Mutations in a minibinder against a bacterial macro domain-containing protein

The target is a macro domain-containing protein from Bacteria.

Target sequence: MIRYIEKGDIFRIDGVSSYAHGCNCAGAMGKGIAVQFKSKYPDMYLEYKQLCKENKFCPGDVFDYDYGNGHIYNLGTQATWRTRAKIEYIEKALIQMLELASGDNVTAIALPAIGAGLGGLKWDDVKAIIETVSNDYPNVDLYVVETYQSE

Starting minibinder sequence: GRLEVLEDWEFRPIKQPDWREWSYMKGGESVFIDVDLDDGRVTEVIVFINMEDEEKVERVMREVVEFVRERFPDLTVEIFFEWNGRIYRRR

The structures and the effects of mutations described here were all computed, not measured, so whether any of these designs really binds is unknown.

The first variant carried Glu21Thr, on the binder's second strand, and was compared with the starting design, the first incumbent. Predicted affinity was essentially unchanged, and the incumbent stayed in place. Glu21 had formed a salt bridge with the target's Lys38, and had hydrogen-bonded to and packed against the target's Tyr45. Thr21, shorter and uncharged, kept only a marginal contact with Lys38. Elsewhere, the binder's Trp19 gained a hydrogen bond to the target's Gln50 and the backbone of Leu37 gained one to Lys53, while the binder's Asp34 lost its salt bridge with Lys49. The new hydrogen bonds may have offset the lost charge pairs.

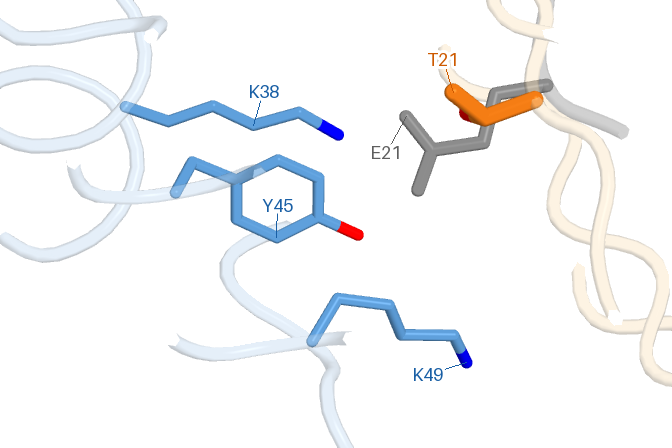
Close-up of Glu21Thr, with the old side chain in gray, the new one in orange and the target's Lys38, Tyr45 and Lys49 in blue. These views use one predicted model apiece and draw its polar contacts as dashes; some don't hold up in repeat predictions, and the text doesn't count them.

Asp36Thr, on the third strand, was tested next. It was predicted to be harmless but no improvement, so the starting design remained the incumbent. Asp36 had formed salt bridges with two target lysines, Lys49 and Lys53. Thr36 replaced these with a single hydrogen bond to Lys53, and the binder's Trp19 no longer packed against the target's Tyr45. A polar side chain that can still hydrogen-bond to a lysine was perhaps an adequate substitute here, although the contacts alone would have suggested some loss.

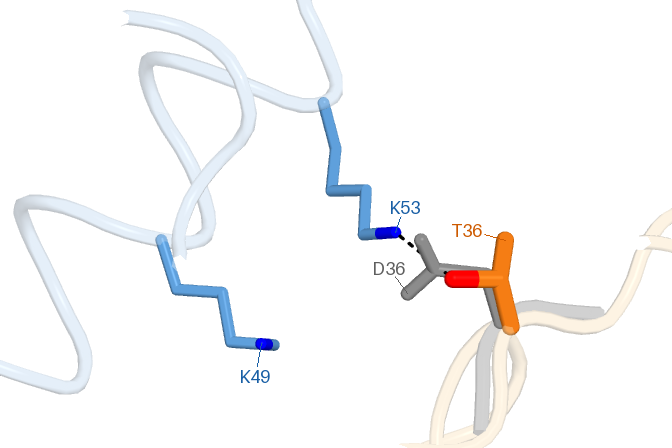
Close-up of Asp36Thr, with the target's Lys49 and Lys53.

The next mutation, Glu82Phe, lay on the fifth strand. The variant was predicted to bind more weakly than the incumbent, and it was not kept. Glu82 had both packed against the target's Lys31 and formed a salt bridge with it. Phe82 still packed against Lys31, but an uncharged ring cannot form a salt bridge. Losing that charge pairing probably accounts for the lower prediction.

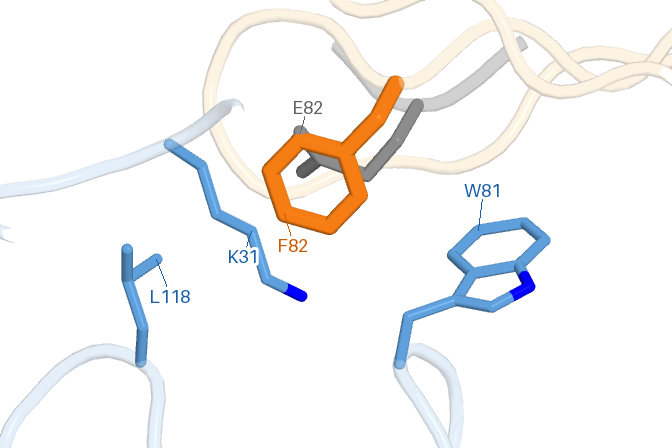
Close-up of Glu82Phe, with the target's Lys31, Trp81 and Leu118.

Position 21 was then revisited with Glu21Trp. This mutation was expected to reduce affinity greatly, and the starting design again stayed the incumbent. The glutamate's salt bridge with Lys38 and its contacts with Tyr45 had no dependable replacement, because the model could not place Trp21 with confidence. Threonine had also given up the negative charge at this position without a predicted penalty, so the sheer size of tryptophan is a likelier problem than the missing charge.

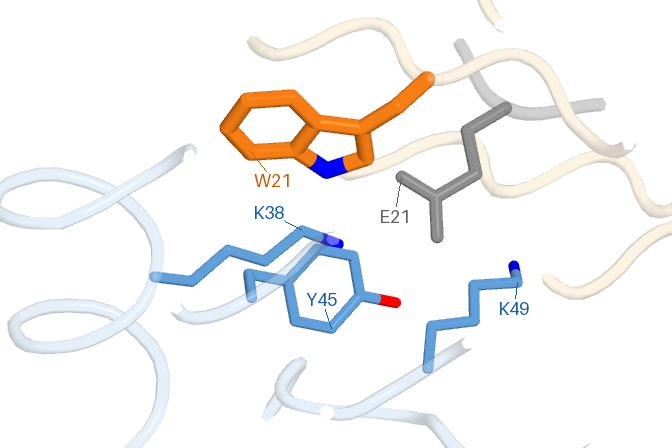
Close-up of Glu21Trp, with the target's Lys38, Tyr45 and Lys49.

Ile46Ala shortened a side chain on the fourth strand. Predicted affinity increased by a large margin, and this variant became the new incumbent. Ile46 had packed against the target's Trp81, and the much smaller Ala46 still did. Around it, the backbone of the binder's Leu37 gained a hydrogen bond to Lys53, and the binder's Glu44 gained a salt bridge with the target's Arg82. Two contacts disappeared: Trp19 with Tyr45, and Ile87 with Arg82. A smaller residue beside Trp81 may have let the neighboring charged pair form.

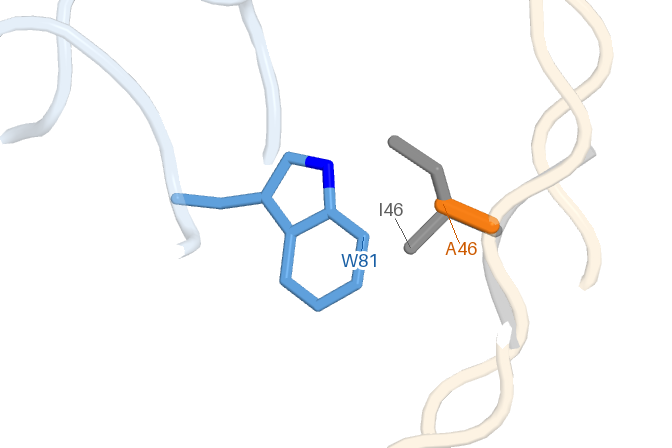
Close-up of Ile46Ala, with the target's Trp81.

With Ala46 in place, Pro13Leu was introduced on the first strand. Predicted binding was stronger than the incumbent's, and Leu13 was carried forward alongside Ala46. Neither Pro13 nor Leu13 held a lasting contact with the target, so any benefit had to be indirect. Trp19 regained its packing against Tyr45 but lost its packing against Lys53, and Asp34 lost its salt bridge with Lys49. This mixed exchange does not clearly explain the gain.

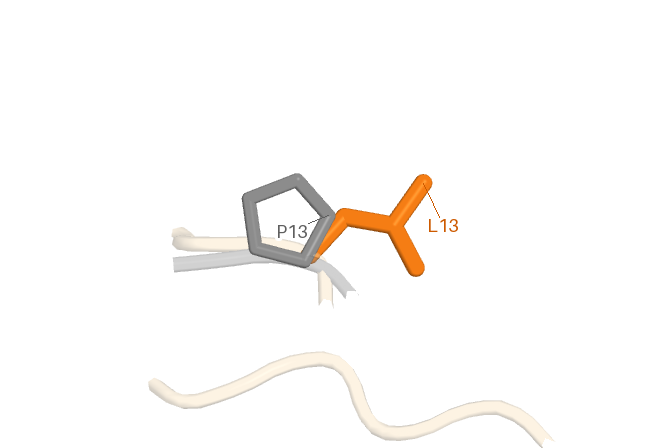
Close-up of Pro13Leu, where no target residue is close enough to be drawn.

Asp18Asn altered a loop residue of the binder. It was predicted to be severely harmful, and the incumbent with Leu13 and Ala46 was retained. The backbone of Asp18 had hydrogen-bonded to the target's Lys53, and the residue had packed against the same lysine. Asn18 kept only a slight contact there. The change also cost the backbone hydrogen bond from Leu37 to Lys53, Trp19's packing against Tyr45, and the salt bridge between Asp36 and Lys49. Trp19 did pack against Lys53 again, and Asp34 recovered its salt bridge with Lys49. Asparagine is close to aspartate in size but neutral, so it probably suited the positively charged Lys53 less well.

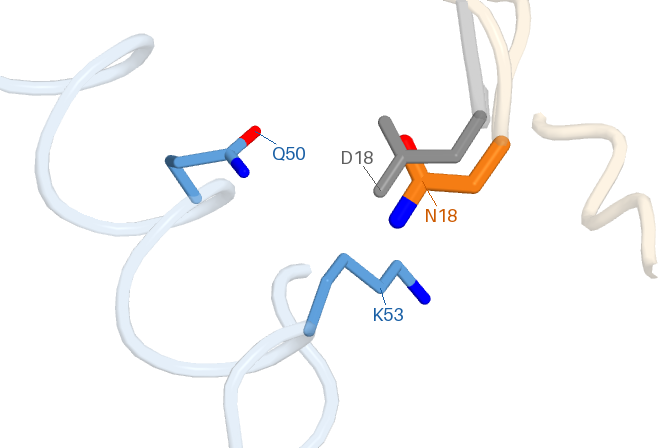
Close-up of Asp18Asn, with the target's Gln50 and Lys53.

Phe32Trp exchanged one aromatic residue for a larger one on the third strand. The variant was predicted to bind far more weakly, leaving the incumbent unchanged. Phe32 had packed against the target's Gly30, Val35 and Lys38. Trp32 kept its contacts with Gly30 and Lys38 but lost Val35. The bulkier ring system was probably a poorer fit for this site, even though it preserved the aromatic character.

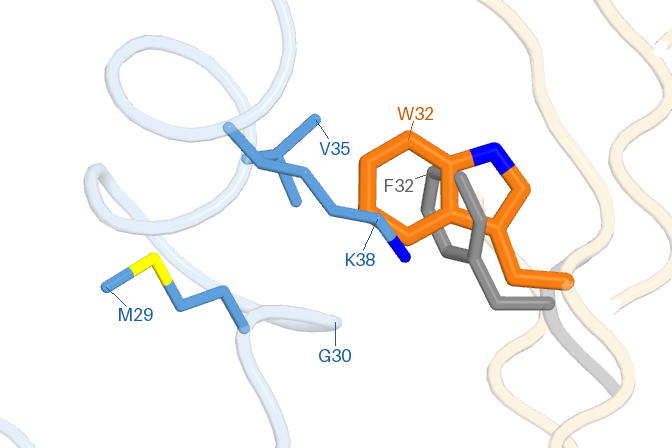
Close-up of Phe32Trp, with the target's Met29, Gly30, Val35 and Lys38.

Three mutations were then combined: Ile14Val on the first strand, Met25Ala on the second and Phe80Met on the fifth. Together they were expected to reduce affinity greatly, and none was kept. Val14 still packed against the target's Leu46 but lost the contact Ile14 had made with Tyr45. Met25 had only grazed Val35, and Ala25 made no lasting contact. Met80 packed against Trp81 and Arg82, just as Phe80 had. The trimmed hydrophobic surface may have contributed, but the combination does not show which mutation did the damage.

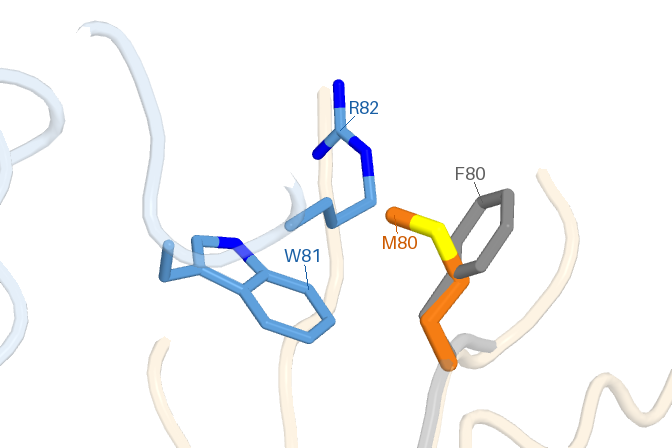
Close-up of Phe80Met, with the target's Trp81 and Arg82.

Met25 was next replaced on its own, by Met25Arg. Predicted affinity decreased, though less drastically than for the triple variant, and methionine was retained. Where Met25 had made only a slight contact with Val35, Arg25 hydrogen-bonded to the target's Ser39 and packed against it. The added contacts therefore did not bring a predicted benefit. One possible reason is that arginine placed another positive charge near the target's Lys38.

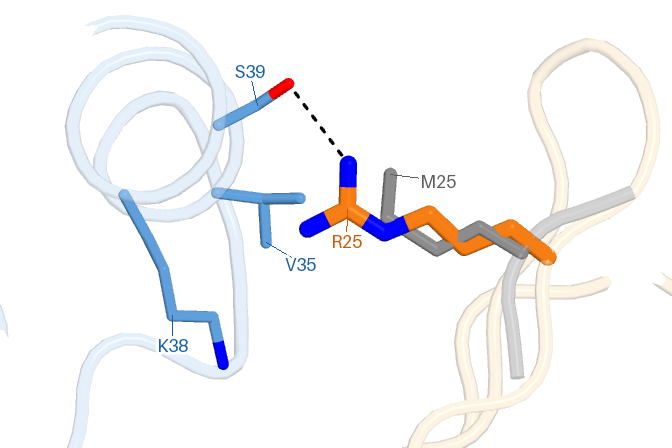
Close-up of Met25Arg, with the target's Val35, Lys38 and Ser39.

Trp19Met, on the second strand, replaced a large aromatic side chain with a flexible aliphatic one. This was predicted to be strongly harmful, so the incumbent kept its tryptophan. Trp19 had packed against Tyr45, Leu46 and Lys49 of the target, whereas Met19 reached only Lys49. Methionine is smaller and has no aromatic ring, which probably left it unable to cover the same surface.

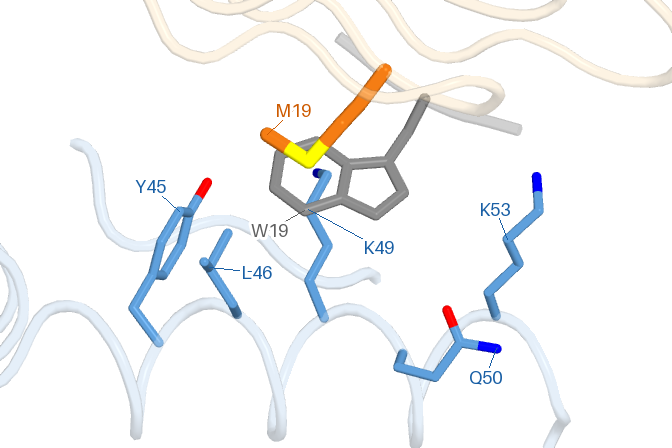
Close-up of Trp19Met, with the target's Tyr45, Leu46, Lys49, Gln50 and Lys53.

Another triple variant combined Phe32Ser and Asp36Gly on the third strand with Phe48Tyr on the fourth. Its predicted binding was much weaker, and the incumbent remained. Phe32 had packed against Gly30, Val35 and Lys38; Asp36 had formed salt bridges with Lys49 and Lys53; and Phe48 had packed against Ala28, Gly30 and Trp81. None of the three replacements could be positioned reliably in the model. Serine and glycine removed a large hydrophobic group and a negative charge, respectively, which may well have mattered, but the separate effects, including that of tyrosine, cannot be told apart.

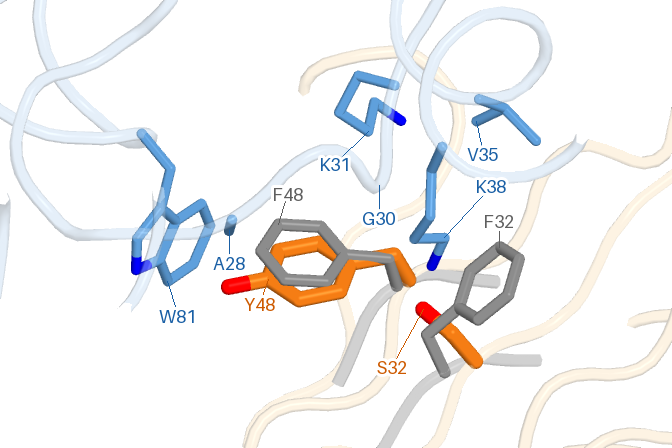
Close-up of Phe48Tyr and Phe32Ser, with the target's Ala28, Gly30, Lys31, Val35, Lys38 and Trp81.

Ile87Val made a small change on the sixth strand. It was predicted to be neutral, and the incumbent was not replaced. Ile87 had packed against the target's Trp81; Val87 did the same and also touched Arg82. Both are branched, hydrophobic side chains of similar size, which probably explains why the exchange made so little difference.

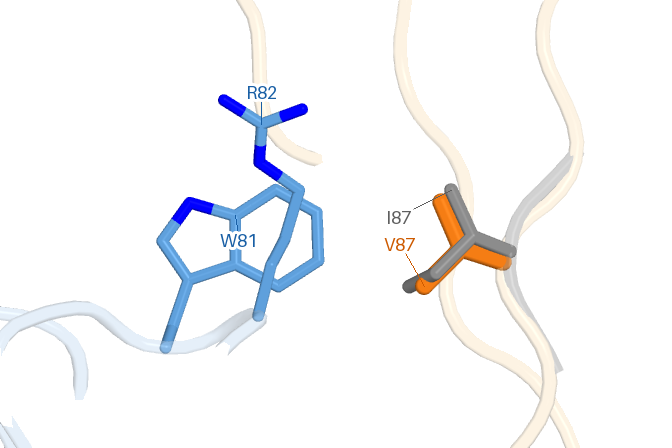
Close-up of Ile87Val, with the target's Trp81 and Arg82.

Phe48Ile tested the fourth-strand phenylalanine by itself. The variant was predicted to bind far more weakly than the incumbent, so Phe48 stayed. The phenylalanine had packed against Ala28, Gly30 and Trp81. Ile48 kept Gly30 and picked up Lys31, but lost both Ala28 and Trp81. Isoleucine is hydrophobic too, so the missing aromatic ring is the more likely cause.

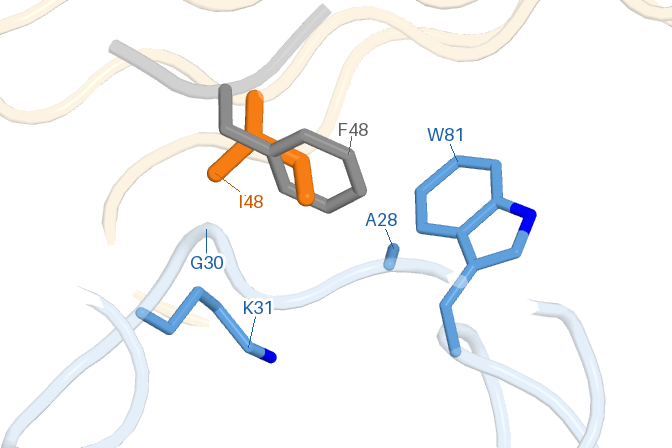
Close-up of Phe48Ile, with the target's Ala28, Gly30, Lys31 and Trp81.

The following variant joined Met51Ile in a loop, Glu58Arg on the first helix and Arg89Glu on the sixth strand. The set was expected to enhance affinity, and all three mutations entered the incumbent beside Leu13 and Ala46. None of the original or replacement residues made a lasting contact with the target. The contacts therefore do not explain the improvement, and it cannot be assigned to any one of the three.

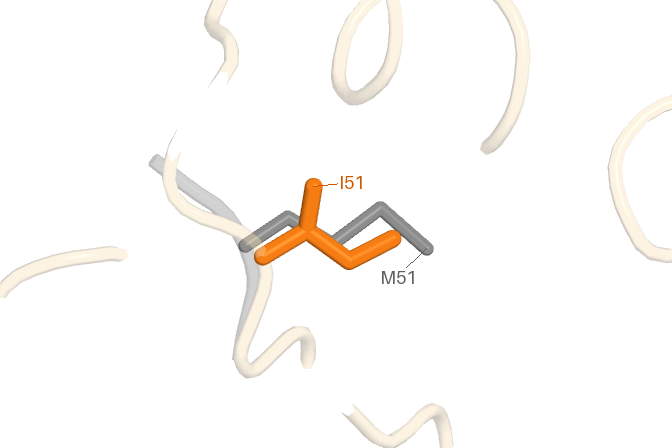
Close-up of Met51Ile, where no target residue is close enough to be drawn.

Asp18Pro returned to the binder's loop, now in the updated incumbent. Predicted affinity fell sharply, and Asp18 was kept. Its backbone hydrogen bond to Lys53 and its packing there both vanished, leaving Pro18 with a faint contact to Gln50. Trp19 gained packing against Gln50 and Lys53, and Glu21 gained a salt bridge with Lys49. Against that, Ile14 and Trp19 both lost Tyr45, and the backbone of Leu37 lost its hydrogen bond to Lys53. Like asparagine, proline carries no negative charge to complement Lys53, which may be part of the reason.

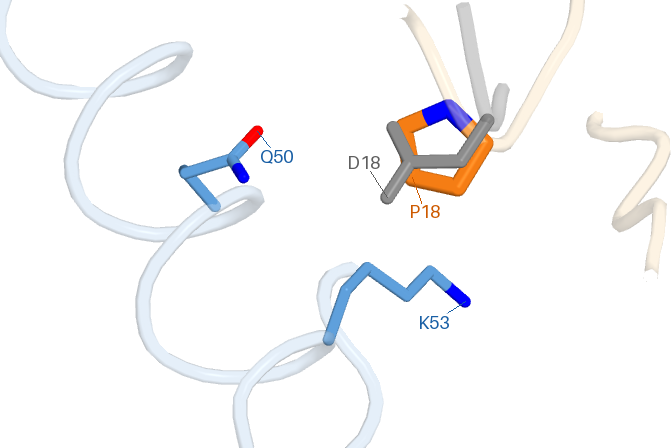
Close-up of Asp18Pro, with the target's Gln50 and Lys53.

The overall best design was therefore the incumbent carrying Pro13Leu, Ile46Ala, Met51Ile, Glu58Arg and Arg89Glu. It was predicted to bind much more tightly than the starting design.

Final minibinder sequence: GRLEVLEDWEFRLIKQPDWREWSYMKGGESVFIDVDLDDGRVTEVAVFINIEDEEKVRRVMREVVEFVRERFPDLTVEIFFEWNGRIYERR

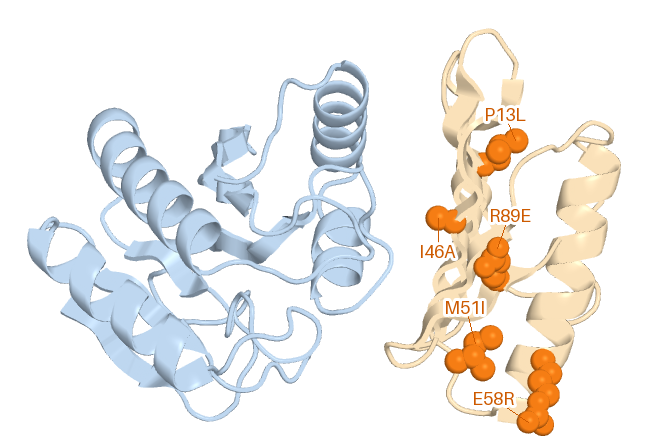
The whole final complex, with the target in pale blue, the binder in pale orange and the side chains that differ from the start as orange spheres.

Taken together, the predictions favor a binder that sets aromatic and acidic side chains against a lysine-rich surface of this target. Phenylalanine is favored at positions 32 and 48, where it meets Gly30 and its neighbors; tryptophan at 32 and isoleucine at 48 were each predicted to be strongly harmful. Tryptophan is favored at 19, against Tyr45, Leu46 and Lys49. Aspartate is favored at 18, beside Lys53, and glutamate at 82, beside Lys31. Acidic residues at 21 and 36 also pair with lysines, but threonine was tolerated at either position in the starting design, so a negative charge there seems useful rather than essential. Near Trp81, a small alanine is favored at 46, while isoleucine and valine appear interchangeable at 87. The predictions advise against tryptophan at 21 and arginine at 25. Ile14 and Phe80 are best kept, with less certainty, since they were changed only in combination. Finally, residues away from the interface deserve attention, because some changes there were predicted to help for reasons the contacts do not reveal.